User: The target is stringent starvation protein B from Alphaproteobacteria.

Target sequence: MSDDQISMDHMDYANLTQTALRGVIRSALTRATTPEGLPGEHHFYVTFLTRFEGVQVPADLLAKYPHDITIVLQHQFRDLKVLENLFTVTLSFGGAPKVLVVPYTAITRFYDPSVQFILEFDVVEGDEDEDDLSQDLSITPMANTDKPDTLPEDAGPKVVSLDQFRKK

Starting minibinder sequence: SDESRRRRIEEFFDFLKDRVLRILESGADNDERIESLIDQFENFLEQNDGDDEEALRRFKRFIRRNR

Folding the sequences together gives this model.
């Protein structure tokens, strides 16, 4: 869509898409709360803004991580509760249990390394704007079937290769 | 097992390398955010019984090389 053709997205598909994909996070976390737990070797890295509305982290963590933090939901978490708009979890930091409250809207990245599935969100902290015309959501959903790599990603999402981090 | 722990450490290491590169490309307030990532990696190593000073040293070297 060029600058010469002004077409307003009154359906706000960007926001609808973000909401749906945050629903994926809720569903994945819900599965971690079941008695069976997560199948296989699934585990999650969750990155969220520590000062975003509705986030509750202890003051000592906020001092150390004033912008964001990545938590790992694999072995050392407990009391995971998944609610409609947020989850809560207890993790150990420096040997002390800390309770975190994380709204899904505060999450900027969700990653399952076991299958290299990643979701990224541009989180607007309520400043401008343009309303809900928030922009690009960097989404790289990678459904892991048995097709290692070739699966079509011409549908727009980008697959991040770990090899590109080998710069020295 | 040790194999599993080593794999978890390398997975998180690679994840954090991407975070470092994105922070450095943003150009804003880099020192505080980078220090937070170093603290996060250190906490992760402690949580995984990995008193792995070499892994932490490798991470700090990666940061210096990309600054």
């Amino acid at each position: 869509m060029s600058d010469d053709q002004i077409s307003m997205d009154h359906m706000d598909y960007a926001n609808l898409t973000q909401t749906a994909l945050r629903g994926v996070i809720r569903s994945a976390l819900t599965r971690a709360t079941t008695p069976e737990g997560l199948p296989g070797e699934h585990h999650f890295y969750v990155t969220f803004l520590t000062r975003f509305e509705g986030v509750q982290v202890p003051a000592d963590l906020l001092a150390k991580y004033p912008h964001d933090i990545t938590i790992v939901l694999q072995h050392q978490f407990r009391d995971l509760k998944v609610l409609e708009n947020l989850f809560t979890v207890t993790l150990s930091f420096g040997g002390a249990p800390k309770v975190l409250v994380v709204p899904y809207t505060a999450i900027t990245r969700f990653y399952d390394p076991s299958v290299q599935f990643i979701l990224e969100f541009d989180v607007v902290e309520g400043d401008e704007d343009e309303d809900d015309l928030s922009q690009d959501l960097s989404i790289t959903p990678m459904a892991n079937t048995d097709k290692p790599d070739t699966l079509p990603e011409d549908a727009g999402p980008k697959v991040v290769s770990l090899d590109q981090f080998r710069k020295k | 097992s040790d194999e599993s722990r080593r794999r978890r450490i390398e997975e998180f290491f690679d994840f954090l390398k991407d975070r470092v590169l994105r922070i450095l490309e943003s150009g804003a307030d880099n020192d505080e955010r980078i220090e937070s990532l170093i603290d996060q990696f250190e906490n992760f190593l402690e949580q995984n019984d990995g008193d792995d000073e070499e892994a932490l040293r490798r991470f700090k070297r990666f940061i210096r090389r990309n600054r």

Expert: Every structure and binding effect here is computed rather than measured.

User: Which direction does affinity move with the binder substitutions S4R and E11R?

Expert: Downward, by prediction, so the starting design remains the baseline. In the binder's first helix, S4 has no lasting partner, while E11 hydrogen-bonds to target H43 and rests against target P113. The mutant cannot be placed reliably on the target. Reversing the charge at position 11 is a plausible cause, but its effect cannot be separated from that of S4R.

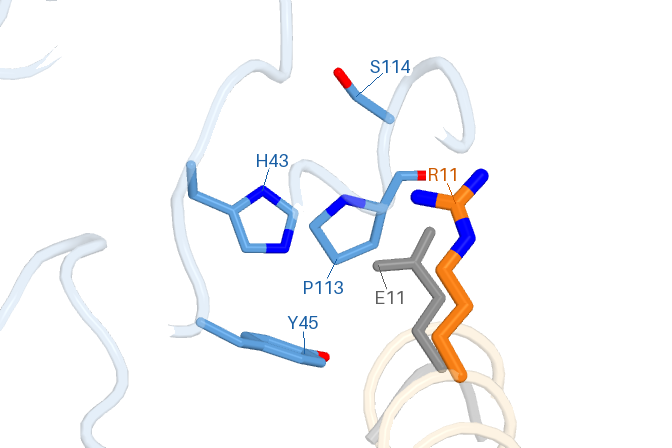
E11R is shown with target H43, Y45, P113 and S114, with the old side chain gray, the new one orange and target residues blue. Dashes in these pictures mark polar contacts in a single prediction; the text counts only contacts that most of the models share.

User: Say what Q40L does to the interaction with the target.

Expert: It loosens the predicted interaction greatly, and the baseline stays. Q40, in the binder's second helix, lies against target Y65 and I69 and hydrogen-bonds to the backbone of target T70. Leucine is similar in size but has no amide to make that bond. No dependable binding arrangement emerges for the mutant, which suggests that this spot needs a polar tip as well as packing.

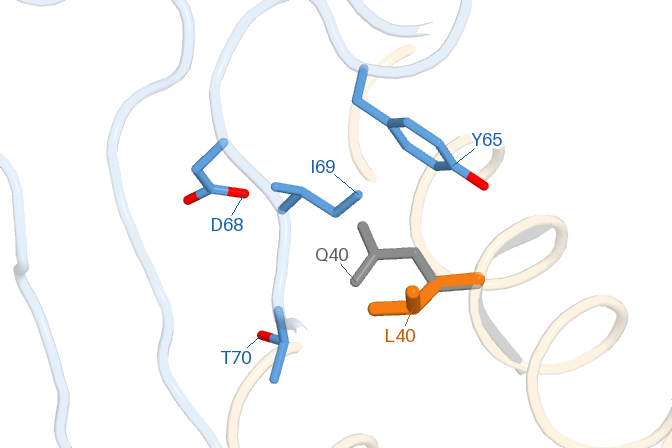
Q40L is overlaid on the earlier design's pose, with target Y65, D68, I69 and T70.

User: What happens to binding if we go with K17E and N43H?

Expert: Predicted binding gets much weaker, so neither is kept. Binder K17, in the first helix, makes no regular contact. Binder N43, in the second, touches target F93 and hydrogen-bonds to the backbone of target G94. A histidine ring may fit that geometry poorly, though the mutant's placement is uncertain and the charge reversal at position 17 could also matter.

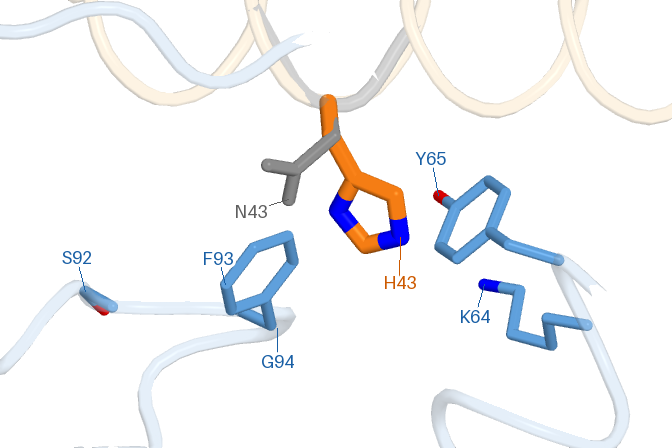
N43H is overlaid on the earlier design's pose, near target S92, F93 and G94.

User: Which way does affinity go with S26A and F44Y?

Expert: Upward in the prediction, and this mutant becomes the baseline. Binder position 26, in the first helix, engages the target neither before nor after. In the second helix, Y44 sits against target V72 just as F44 does, keeping the ring and adding a hydroxyl. The binder shifts, bringing its E11 against target Y45 and breaking the hydrogen bond from its S36 to the backbone of target K64. These contacts do not clearly explain the gain, and neither substitution can take sole credit.

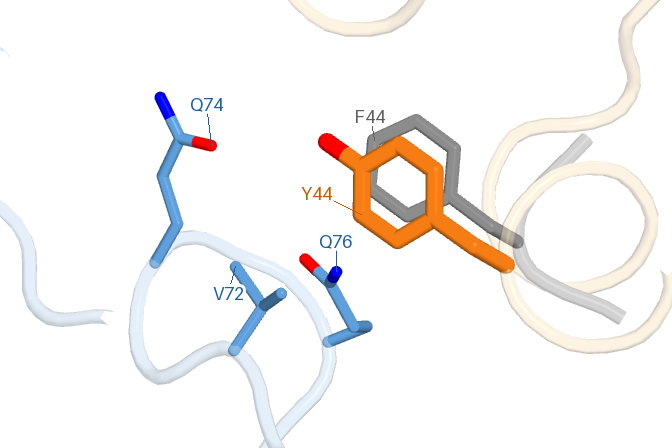
F44Y is shown with target V72, Q74 and Q76.

User: Tell me what F12L does to the interaction.

Expert: It is predicted to loosen it sharply, so F12 stays. This first-helix residue nestles against target Y45, T70 and V72, and also has a backbone hydrogen bond with Y45. With leucine, the binder finds no convincing position. Hydrophobicity alone seems insufficient here, and the broad, flat ring is probably needed to span the patch.

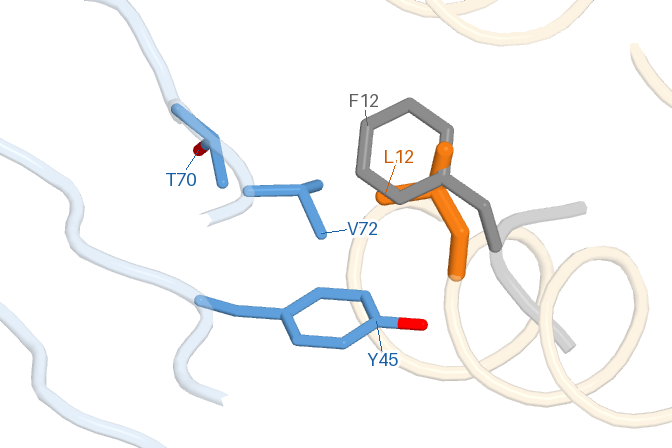
F12L is shown with target Y45, T70 and V72.

User: How does binding fare with E32Y and N48L?

Expert: It is predicted to improve, and both second-helix substitutions join the baseline. Binder E32 only grazes target P66 and H67, whereas Y32 settles against them, as aromatic rings often do with proline and histidine. Binder L48 gives up N48's faint contact with target Q76.

The binder also shifts. Its R33 gains a salt bridge to target D68, and its S36 meets target Y65 and regains the bond to the K64 backbone. Meanwhile, binder R8 leaves target H75 and binder E11 leaves target Y45. The new ring is a plausible source of the gain, but the pair does not isolate it.

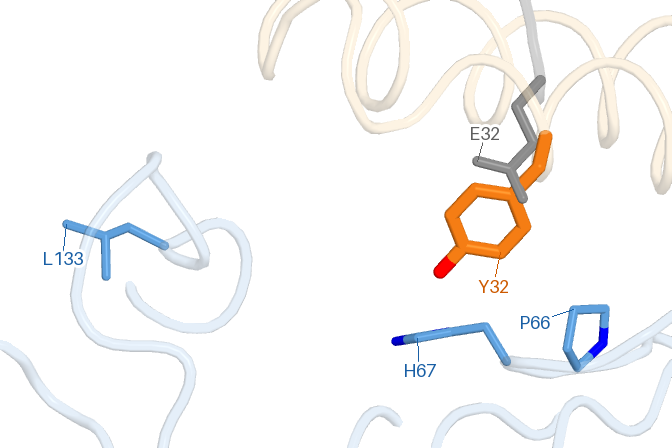
E32Y is shown with target P66, H67 and L133.

User: Where does affinity move with N43Y and Q47F?

Expert: Steeply downward, as modelled, leaving the baseline unchanged. In the binder's second helix, N43 hydrogen-bonds to the target backbone at S92 and G94, and Q47 does so at S92. The new rings still reach the target, Y43 at F93 and F47 at Q74 and Q76, but those bonds vanish. Binder Q40 gains contact with target T70, while binder E11 loses its bond to target H43 and binder F12 parts from target V72. Added bulk appears a poor trade for amides that pair with the backbone.

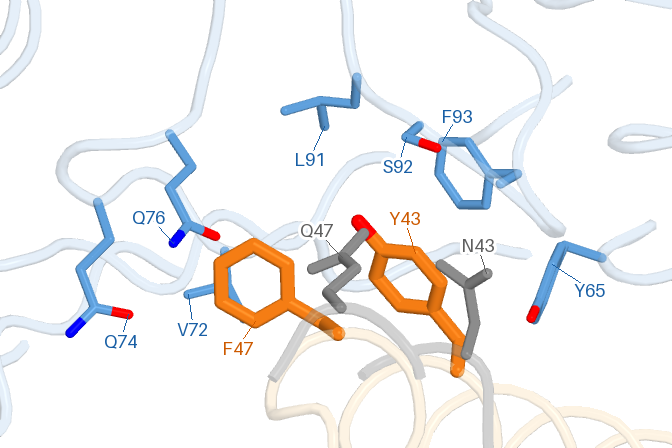
N43Y and Q47F are shown with target residues including Q74, Q76, S92 and F93.

User: Say what R19S does to the interaction.

Expert: It tightens the modelled interaction and is carried into the baseline. R19, in the binder's first helix, forms a salt bridge with target D68 but also sits close to the positive charge of target R109. Serine gives up the bridge and hydrogen-bonds to R109. Replacing repulsion with a small polar partner probably outweighs the loss, especially as binder R33 already pairs with D68.

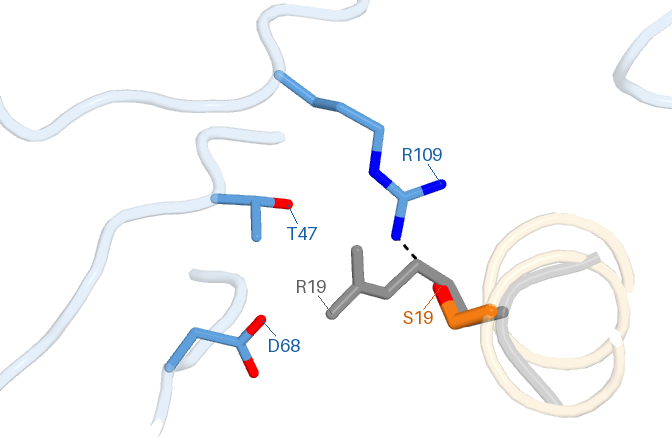
R19S is shown with target T47, D68 and R109.

User: What happens to binding with R22W?

Expert: It is expected to get far weaker, so R22 is retained. This first-helix arginine also lies near target R109, but it forms a salt bridge with target E120. Tryptophan loses the bridge and finds no stable contact in return. Here the charge pair seems worth more than any relief from repulsion.

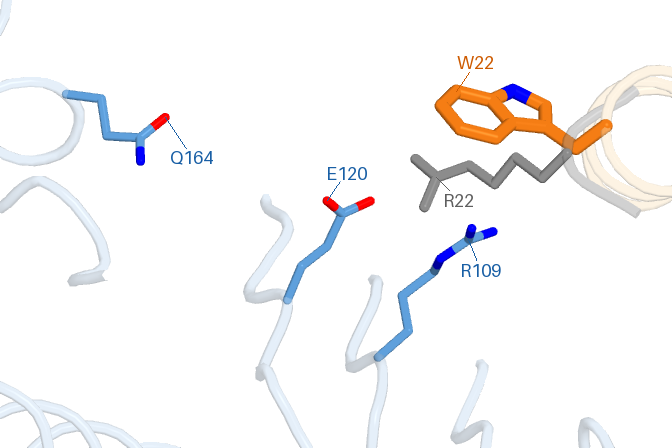
R22W is shown with target R109, E120 and Q164.

User: Which direction does affinity take with I23L and Y32A?

Expert: Downward, by prediction, and the baseline stands. Binder position 23, in the first helix, has no consistent target partner with either side chain. Alanine at 32 loses the ring's contact with target P66 and H67. Binder S36 also loses its bond to the backbone of target K64, though binder E11 gains contact with target P113. This fits a useful role for Y32, without excluding an effect of I23L within the binder.

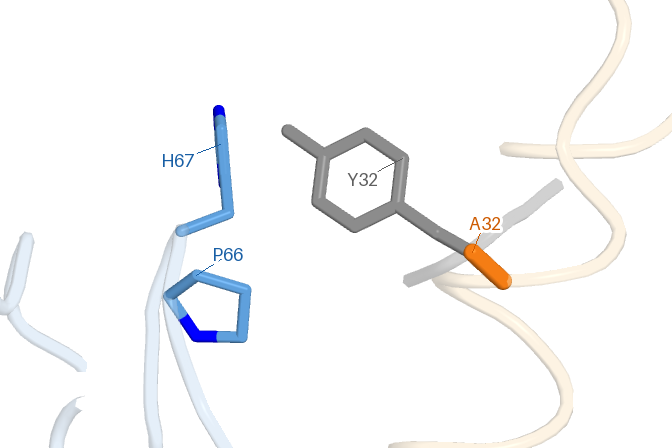
Y32A is shown with target P66 and H67.

User: Describe what E11L does to the interaction.

Expert: Nothing notable; the predicted interaction holds, and the baseline keeps E11. Leucine exchanges the hydrogen bond to target H43 for nonpolar contact with target P113. Binder R8 picks up a hydrogen bond to target H75, and binder Q47 a backbone hydrogen bond with target Q76. The gains and the loss apparently balance, so the H43 bond looks replaceable.

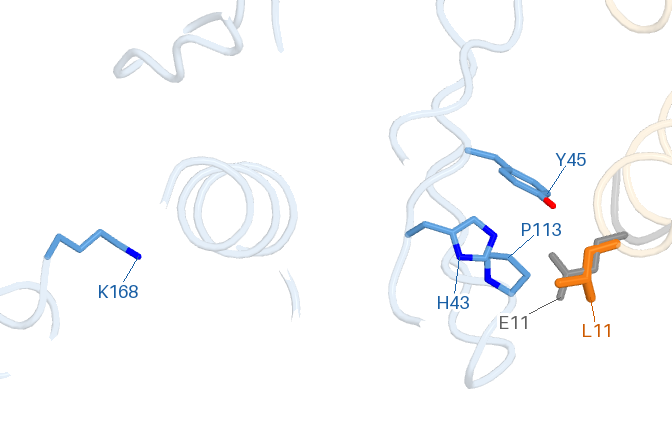
E11L is shown with target H43, Y45, P113 and K168.

User: What becomes of binding if we go with R8Q and R22I?

Expert: It gets much weaker in the prediction, and both are dropped. In the binder's first helix, Q8 preserves R8's contact with target Q74. Isoleucine at 22, however, loses the salt bridge to target E120 and only brushes target R109, and the bridge between binder D18 and R109 disappears too. Together with R22W, this points to position 22 as the likelier cause, though R8Q is not tested alone.

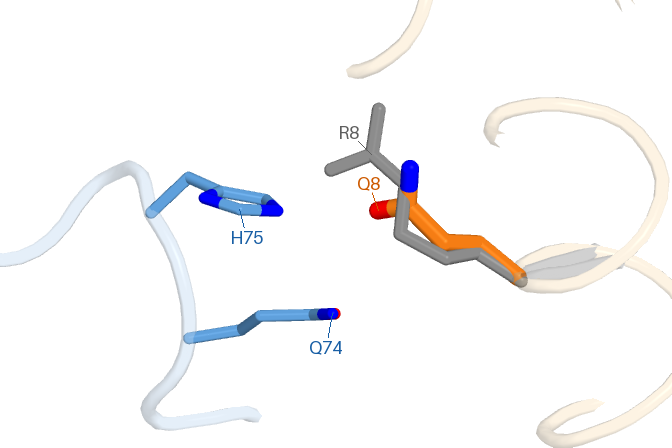
R8Q is shown with target Q74 and H75.

User: Which way does affinity move with F15Q and Y32F?

Expert: Far downward, as computed, so the baseline is unchanged. F15, in the binder's first helix, fits against target Y45, T70, R109 and Y111, while binder Y32 covers target P66 and H67. The mutant yields no trustworthy complex. Y32F removes only a hydroxyl, whereas F15Q replaces a well-surrounded ring with a flexible polar chain, making it the stronger suspect, though an unconfirmed one.

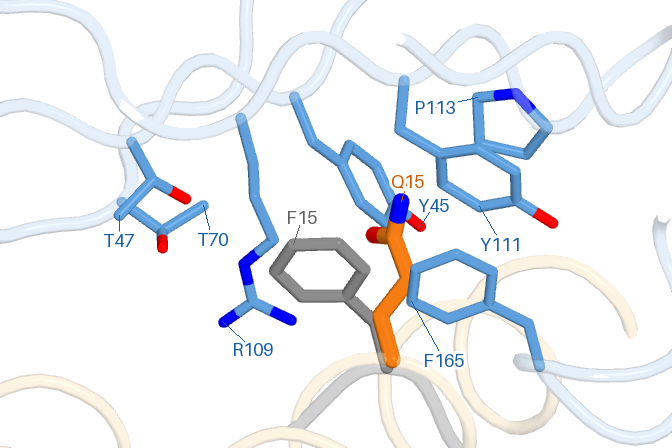
F15Q is overlaid on the earlier design's pose, with target residues including Y45, T70, R109 and Y111.

User: Say what E10Y does to the interaction.

Expert: Very little; the modelled interaction is about the same, and E10 stays in the baseline. Neither side chain at this first-helix position keeps hold of the target. An aromatic ring presumably adds little when it has no surface to lie against.

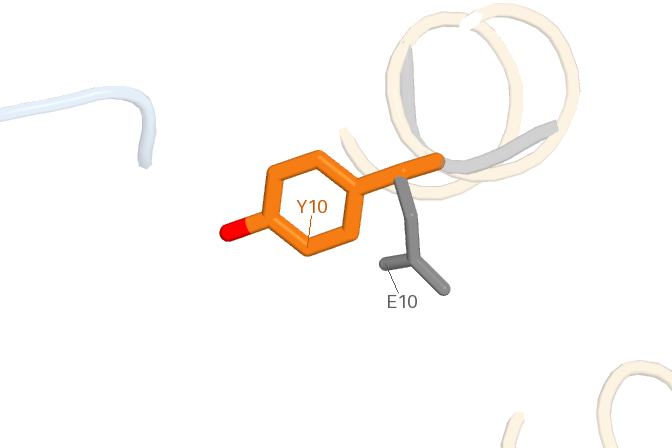
E10Y is shown with the old binder overlaid on the new pose and no target residue near enough to draw.

User: What happens to binding with R7M and E11V?

Expert: Predicted binding gets weaker, so neither is adopted. Binder position 7, in the first helix, has no persistent contact either way. Valine at 11 trades the bond to target H43 for contact with target Y45 and P113, and binder F12 loses touch with target T70. Since E11L is tolerated, losing the H43 bond is unlikely to be the whole explanation. Valine's branched shape may suit the helix poorly or disturb F12, or R7M may contribute.

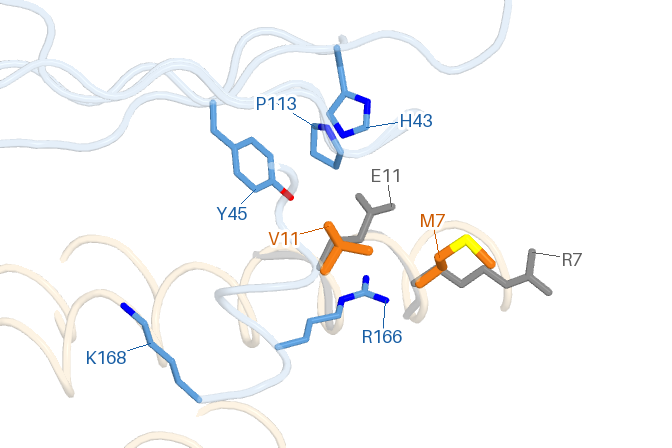
E11V and R7M are shown with target H43, Y45, P113, R166 and K168.

User: In which direction do E10Q and R33S move affinity?

Expert: Strongly downward, by prediction, and the baseline holds. Binder position 10 remains uninvolved. Binder R33, in the second helix, leans on and hydrogen-bonds to target H67 and forms a salt bridge with target D68, all of which the short serine loses. Hydrogen bonds from binder S36 and N43 to the target backbone at K64, S92 and G94 also disappear. As position 10 tolerates tyrosine, R33S is the likelier cause, perhaps because the arginine steadies the whole helix on the target.

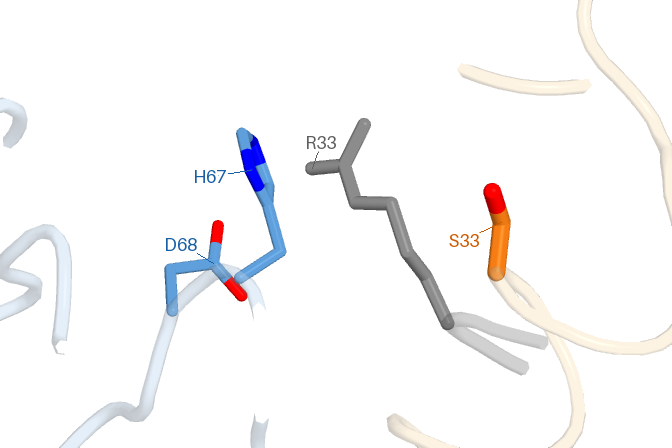
R33S is shown with target H67 and D68.

User: Tell me what F12K does to the interaction.

Expert: It loosens the predicted interaction severely, so the baseline keeps F12. Lysine puts a flexible, charged chain where the ring meets target Y45, T70 and V72, and the mutant's position on the target is left unresolved. Since leucine also fares badly, the patch appears to want aromatic shape as well as nonpolar character.

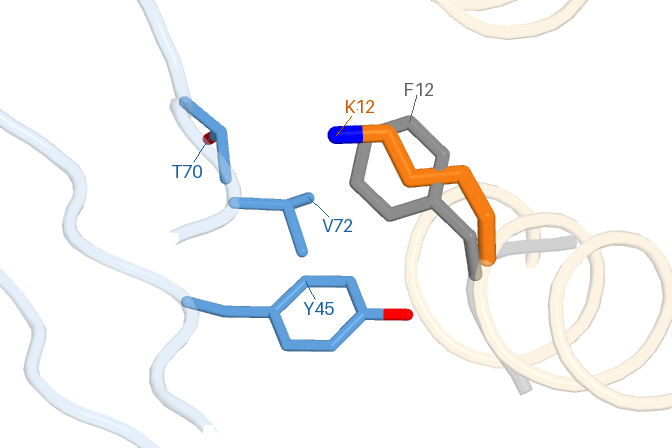
F12K is shown with target Y45, T70 and V72.

User: Which design is best overall?

Expert: The baseline carrying R19S, S26A, E32Y, F44Y and N48L. It is predicted to bind far better than the starting design, and its interface is modelled with confidence.

Final sequence: SDESRRRRIEEFFDFLKDSVLRILEAGADNDYRIESLIDQFENYLEQLDGDDEEALRRFKRFIRRNR

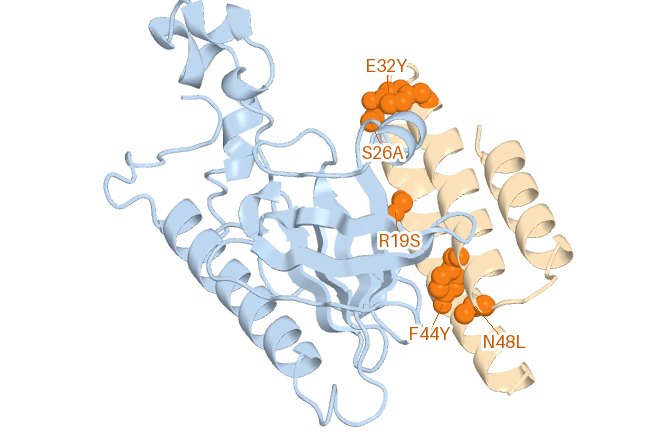
The whole final complex is shown with the target pale blue, the binder pale orange and the side chains that differ from the start as orange spheres.

User: What does this target want from a binder?

Expert: On the binder's first helix, the predictions favor aromatic rings at 12 and 15, covering the target surface around Y45, T70, V72 and Y111. The evidence is most direct for F12. Nearby, they favor a small polar residue at 19 facing target R109, and arginine at 22 to reach target E120. Binder D18 also pairs with R109, though it is never varied.

On the second helix, they favor tyrosine at 32 against target P66 and H67, and arginine at 33 for target H67 and D68. Amides at 40, 43 and 47 bond to the target backbone at T70, S92 and G94, and a ring at 44 meets target V72. Apart from Q40, these preferences rest on paired substitutions.

Binder position 10 tolerates tyrosine and position 11 leucine, without predicted gain. The predictions argue against removing the rings at 12, 15 or 32, swapping the backbone-binding amides for hydrophobic or aromatic side chains, and giving up the salt bridges at 22 or 33. They also disfavor arginine at 19, beside the target's own R109.